The surface that this nanobody covers on its target, an ABM domain-containing protein from Actinomycetes, combines exposed β-strands with the helices beside them. The strands present mostly hydrophobic and small polar side chains, while the helices mix leucines with polar and charged residues. Every structure and outcome described here is a computer prediction, and none has been measured.

The target sequence is: MITVLARLTSRPGEHESLLAVLTAYADHVKTERGTVVFQLFTEPESPRTVVAFEVYADQEALDEHSRSQQRVELGRHLEELVESASLSWLEPLAGHGLPITSPR

The starting nanobody is: QVQLVESVGGLVQPGDSLRLSCAASGPNFPIHALAWFRQVPGKEREFVSHIKDDGSTKYADSVEGRFTISRDSAKRTVYLQMNTLAPEDTAAYYCAASYIRFFRGVRPSRYQSWGQGTLVTVSS

Here is the predicted structure of the unmutated complex.
């Protein structure tokens, strides 16, 4: 599984638009079989920032997600709305409530 | 983490050429754009060039015509061919990668992965 934590910080005045675009995109992601988790969060101390927690089943699932028409269109919106972004790749360690674990 | 590693820079004379390379390793996350920035001590990082996944390129005015960016997507490597080097090109050169499409790639905030930098010195 491939686990990503993304932080997207909007340009000043664009936070509501960023929320709308990402929320609509999250509805589409429900149809992607290889996308195991796609969860959006806000950060109270960083009000222009949206956090996305993303889990893909494998490299093929990630590749399909990245090439999808909806992801390409999302990218065009993000070009105008996002001031900065960061990504962290994570390895599962332990947990409960999410369908992500290290293979046994 | 995706790691970006620049080739060793160097000390060169005015008019010389130098080629930098930057290889990405780690998770095979699709890279939308690869870029070069440079920084002189006491100044902000300056955009040099980028190449996008569709092959389109952009150059800072100060380097256009002298520098050429290219990409080997099979190896996830970006190159910067620097011709006709001048003392003004002396800087730390940084490789950067973006995983998010952007309209304009001249700001460092558009890039999520960065190399540690390599020094290029053009003697005066």

Residues are numbered sequentially along each chain, without an antibody numbering scheme. At the start, the binder's CDR1 lies against target residues V4, Q59, L62, S66, L87 and W89, and its CDR3 reaches G75, V82, S86, L87 and W89. Substitutions are always in the binder, and each mutant is built on and compared with the incumbent, the best design so far.

F29->L, in CDR1, is predicted to bind worse. The phenylalanine rests on a hydrophobic patch formed by target V4, L62, L87 and W89, whereas the mutant has no reliable pose. In this background, the smaller leucine may leave too little to anchor the binder.

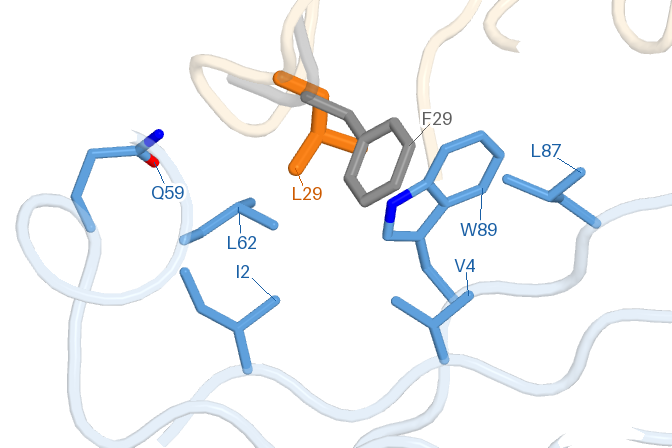
F29->L laid onto the earlier pose near target V4, L62, L87 and W89, with the old side chain gray, the new one orange and target residues blue. Each close-up shows one of several predicted models, with close polar atoms joined by dashes; some don't hold up in repeat predictions, and the text doesn't count them.

Y99->F with I100->F, both in CDR3, gives a predicted gain and becomes the incumbent. Position 99 keeps target L87 but loses W89. Position 100, which touched only L87, now spreads across L8, A85 and S86 as well. The broad ring plausibly covers these strands better than isoleucine, although neither substitution is tested alone.

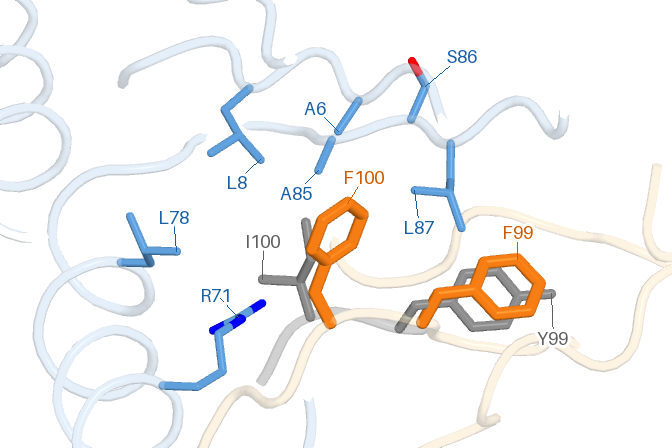
Y99->F and I100->F with target L8, A85, S86 and L87.

Combining P27->R in CDR1 with Q112->M in CDR3 produces a large predicted loss. In the incumbent, P27 lies against target W89 and Q112 against S86. The mutant cannot be placed with confidence, so no new contacts are available to show which substitution matters.

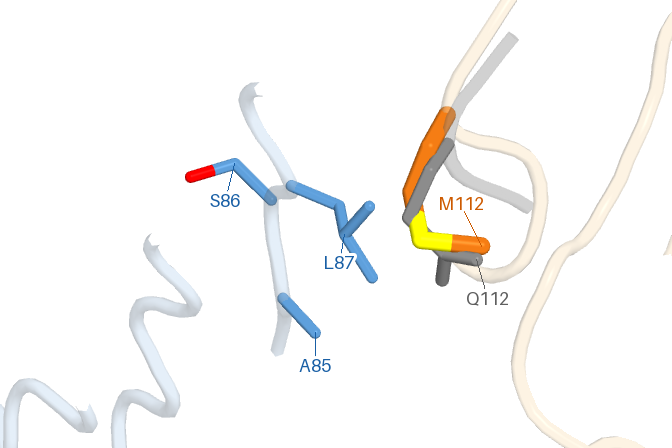
Q112->M beside target A85, S86 and L87.

N28->D in CDR1 together with F99->N is predicted to be strongly deleterious. N28 touches target Q59 and shares a backbone hydrogen bond with it, and F99 leans on L87. The model finds no dependable arrangement for the mutant. Either the added charge or the loss of a hydrophobic ring could be responsible.

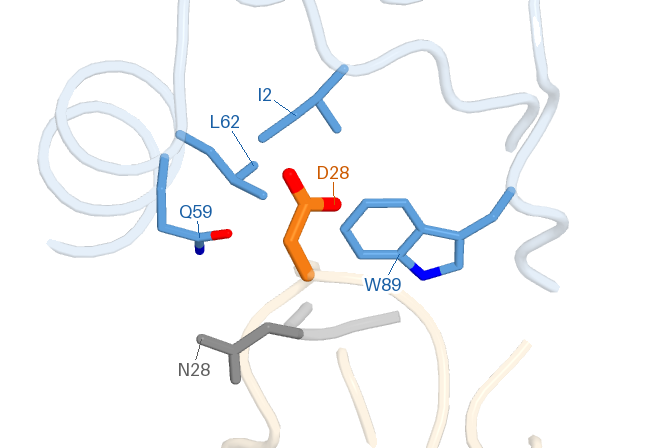
N28->D laid onto the earlier pose near target Q59, L62 and W89.

The CDR3 pair R110->N and Q112->M is predicted to be neutral, and the incumbent stays. R110 hydrogen-bonds to the backbone of target E79 and V82, while asparagine finds no lasting partner. M112 keeps target S86 and adds A85, and the binder's F102 and F103 shift to new contacts. These gains may offset the lost hydrogen bonds.

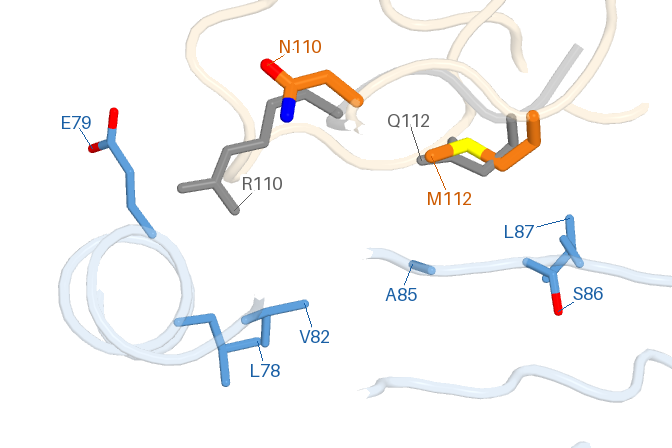
R110->N and Q112->M with target E79, V82, A85 and S86.

With P27->L, the nanobody is predicted to bind worse. Leucine retains target W89 and also reaches I2, but the binder's F100 loses target S86 and its F103 loses G75. Proline restricts backbone motion, so its value may lie in shaping CDR1, which an extra hydrophobic contact would not replace.

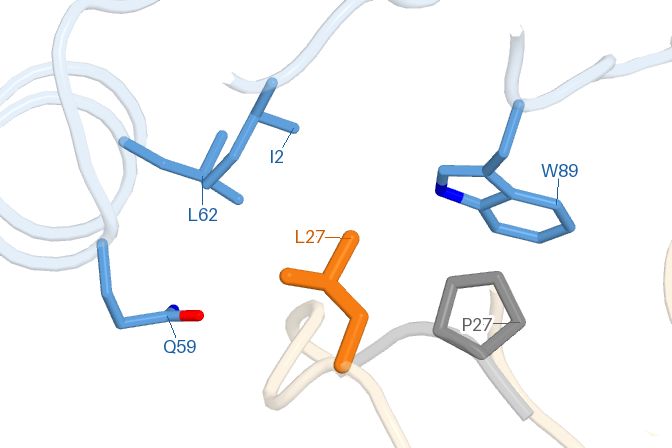
P27->L with target I2 and W89.

A large predicted loss follows from P30->L in CDR1 with F100->A. P30 sits against the target's helical L62 and S66, and F100 spans L8, A85, S86 and L87. No credible complex emerges for the mutant. Alanine could hardly cover the same area as the ring, but losing the proline may also contribute.

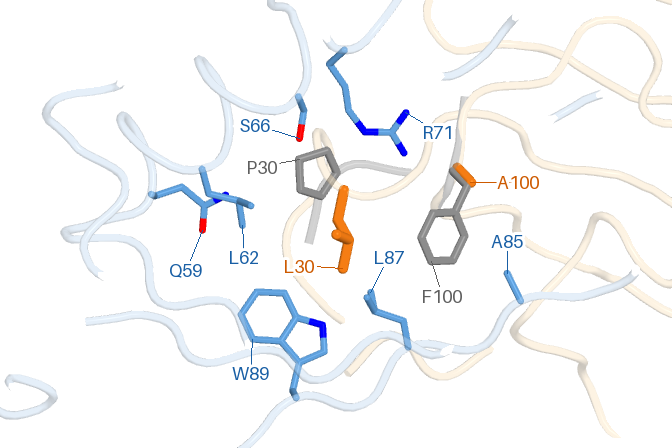
P30->L and F100->A laid onto the earlier pose near target L62, S66, A85 and L87.

F100->N with S109->G, both in CDR3, is predicted to bind far worse, again without a trustworthy pose. Asparagine puts a polar amide where the ring met target L8 and L87, and glycine removes the serine that hydrogen-bonds to the backbone of target E83. Either change could destabilize the interface.

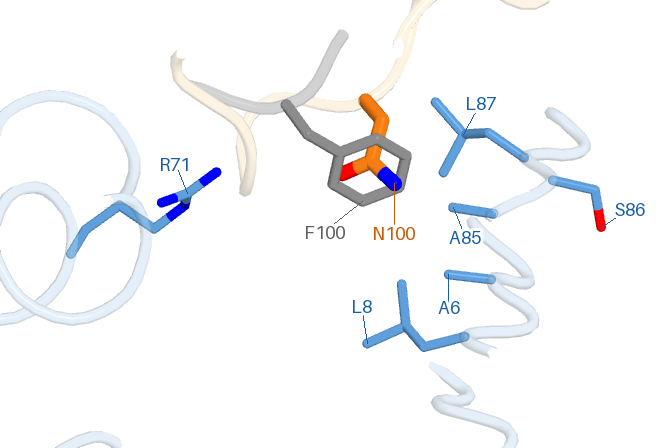
F100->N near target A6, L8, A85 and L87.

F103->G, in CDR3, is predicted to be deleterious. The phenylalanine lies against the target helix at G75 and R76, whereas glycine only grazes E79, and the neighbouring F102 of the binder loses its own contact with E79. A side chain that engages this helix appears to help seat the loop.

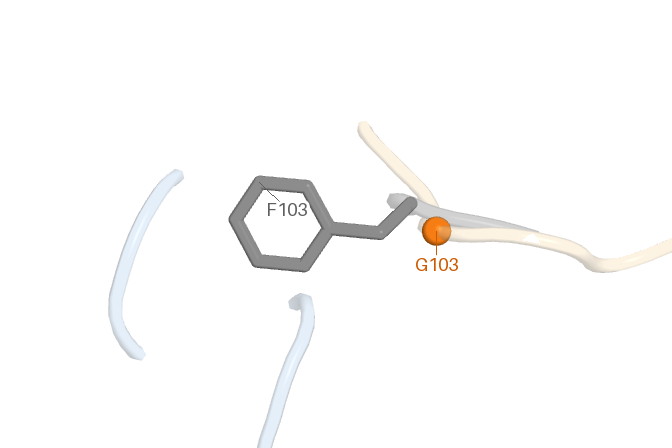
F103->G, with the old binder laid onto the new pose and no target residue close enough to draw.

For P27->G with F103->A, the result is a large predicted loss. The substitutions remove the proline against target W89 and the ring against G75 and R76, and the mutant's position is uncertain. Weakening both loops at once is a plausible cause, though their shares cannot be separated.

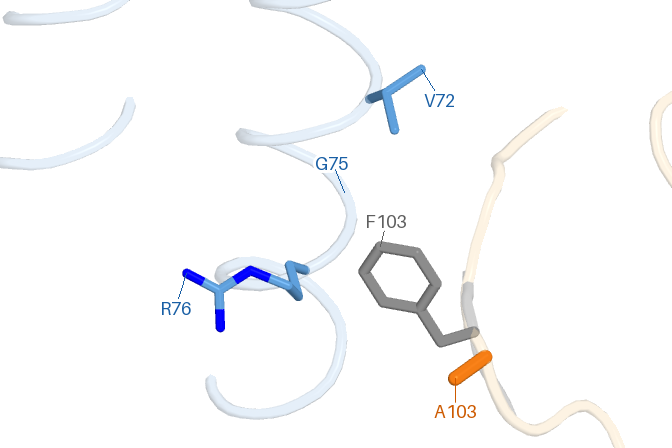
F103->A laid onto the earlier pose near target V72, G75 and R76.

P27->R, this time with R104->H in CDR3, is predicted to bind worse. R27 keeps target W89 and forms a salt bridge with E91, while H104 gives up the arginine's contact with target E79. The new salt bridge is not enough to compensate, perhaps for the missing proline, perhaps for the loss of a positive charge beside a glutamate.

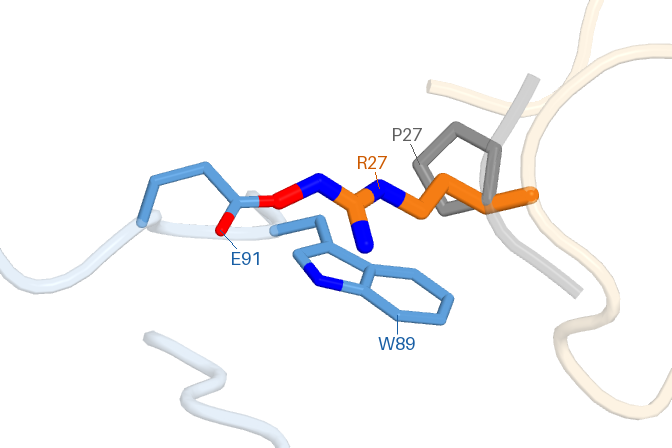
P27->R with target W89 and E91.

N28->V brings a predicted loss. The backbone hydrogen bond to target Q59 survives, but the packing against it disappears, and the binder's R101 loses target S66 and V72. A β-branched hydrophobic side chain may suit this polar neighbour, or the shape of the loop, less well than asparagine.

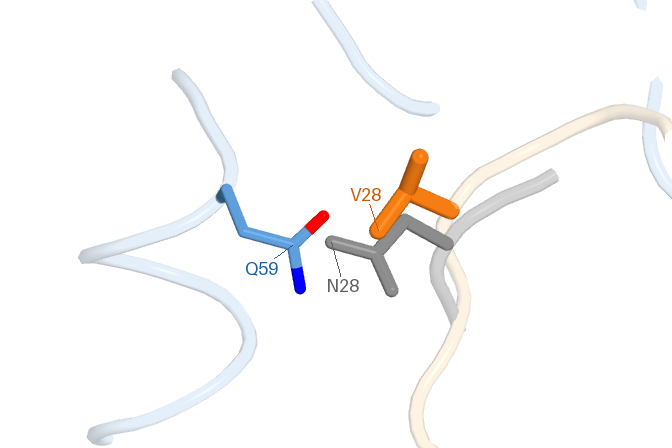
N28->V beside target Q59.

F29->L with R101->P in CDR3 yields a large predicted gain and becomes the incumbent. L29 keeps target L87 and W89 but releases V4 and L62. R101 touched target V72 and hydrogen-bonded to the backbone of S66; proline instead nestles against R71, G75 and L78. New backbone hydrogen bonds join binder F99 to target R71 and binder F103 to target G75. Since F29->L alone was a predicted loss in the starting design, the proline may drive the gain by fitting CDR3 to the helix. The backgrounds differ, however, and R101->P is not isolated.

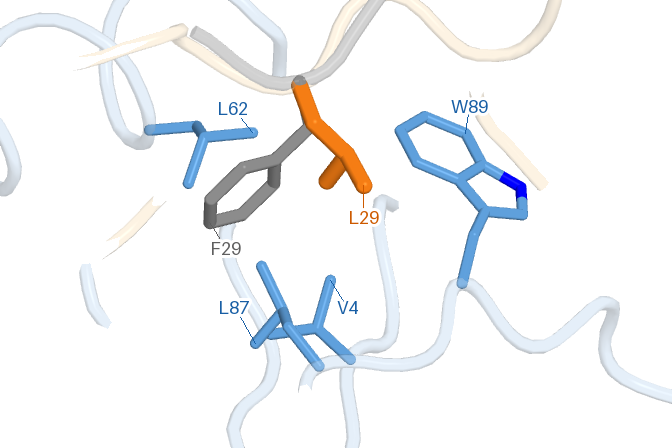
F29->L with target V4, L62, L87 and W89.

F103->L is predicted to bind far worse than this incumbent. F103 contacts target R76 and E79 and makes backbone hydrogen bonds with G75 and E79, whereas leucine moves to V82 and A85. The binder's F99 and P101 also lose target R71. The loop seems to slip along the target, suggesting that hydrophobicity alone does not hold position 103 on the helix.

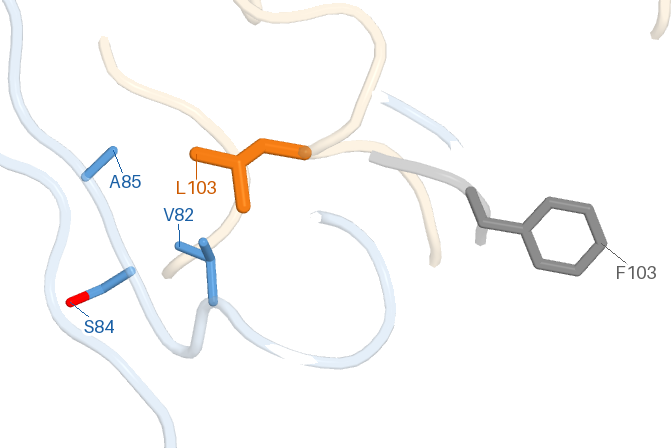
F103->L, with the old binder laid onto the new pose, near target V82, S84 and A85.

P27->F is predicted to be strongly deleterious. Proline's contact with target W89 gives way to a complex that cannot be modelled reliably. An aromatic ring might seem a natural partner for tryptophan, but the result agrees with the idea that this position needs proline's compact, rigid shape.

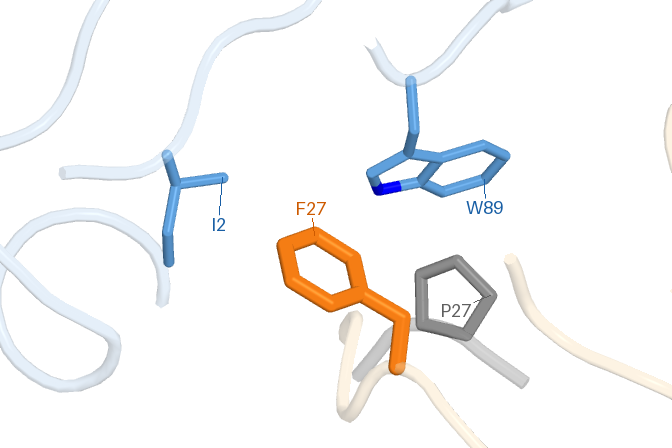
P27->F near target I2 and W89.

Restoring tyrosine through F99->Y, alongside R110->W, causes a large predicted loss, and the pose becomes uncertain. F99 touches target L87 and shares a backbone hydrogen bond with R71. R110 now forms a salt bridge with target E79 besides its hydrogen bonds to the target backbone. Tryptophan cannot supply that charge, but the earlier neutral prediction for the pair containing R110->N suggests that bulk, or the restored hydroxyl at 99, may also matter.

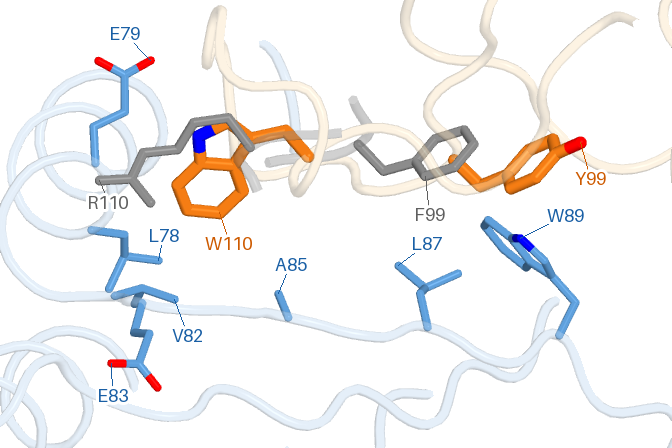
F99->Y and R110->W with target E79, V82, L87 and W89.

The mutant carrying F100->W and S109->T is predicted to bind far worse and has no convincing placement. In the incumbent, F100 covers target A6, L8, A85, S86 and L87, and S109 hydrogen-bonds to the backbone of E83. Both replacements are bulkier, so crowding at either site is possible.

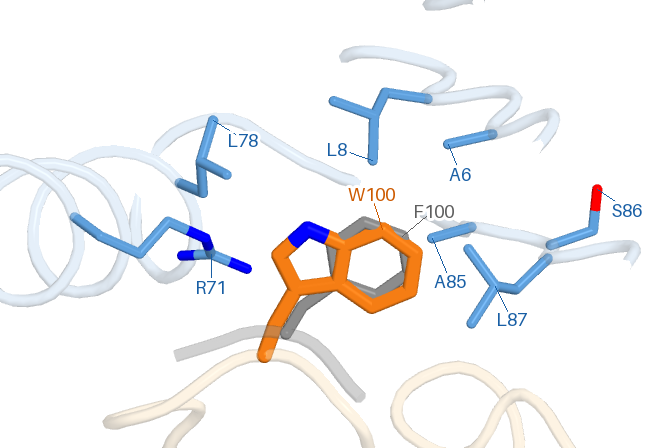
F100->W near target A6, L8, A85 and L87.

F103->E is predicted to be beneficial and becomes the incumbent. Glutamate gives up the backbone hydrogen bond with target G75, but keeps the contacts with R76 and E79 and adds a salt bridge to R76. The binder's R104 also gains a salt bridge to target E79. Complementary charges probably hold the loop on this helix where glycine and leucine did not.

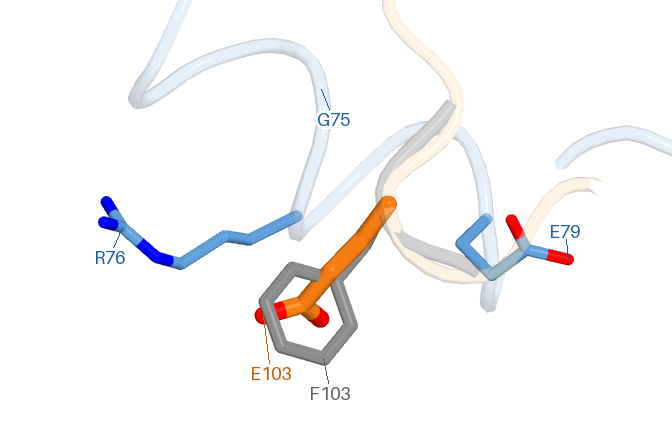
F103->E with target G75, R76 and E79.

The best design overall carries F29->L, Y99->F, I100->F, R101->P and F103->E. It is predicted to bind far better than the starting nanobody, and its interface is modelled with confidence.

Its sequence is: QVQLVESVGGLVQPGDSLRLSCAASGPNLPIHALAWFRQVPGKEREFVSHIKDDGSTKYADSVEGRFTISRDSAKRTVYLQMNTLAPEDTAAYYCAASFFPFERGVRPSRYQSWGQGTLVTVSS

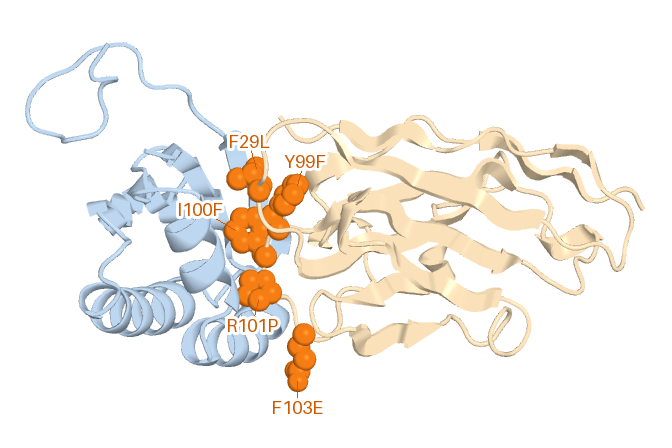
The final complex, with the target pale blue, the binder pale orange and the side chains that differ from the start as orange spheres.

The predictions favor a binder that brings hydrophobic side chains to the target's strands and complementary charges to its helix. On the strands, phenylalanine at binder position 100 covers target A6, L8 and A85 through L87, supported by F99 on L87 and by P27 and L29 on W89. Leucine at 29 is favored only in the company of P101, which fits against target R71, G75 and L78. Along that helix, the preferred arrangement is an acidic residue at binder position 103 facing target R76, with arginine at 104 facing E79 and E80. The binder's N28 and P30 hold the CDR1 edge at target Q59, L62 and S66, while S109 and R110 hydrogen-bond to the target backbone, although R110 may be replaceable.

The predictions most clearly disfavor replacing P27, placing valine at 28, and placing glycine or leucine at 103. Smaller, polar or larger replacements for F100 also fare poorly, though each is tested only alongside another substitution. Added contacts are not sufficient for a predicted gain, and the favored designs keep CDR3 seated against both the strands and the helix.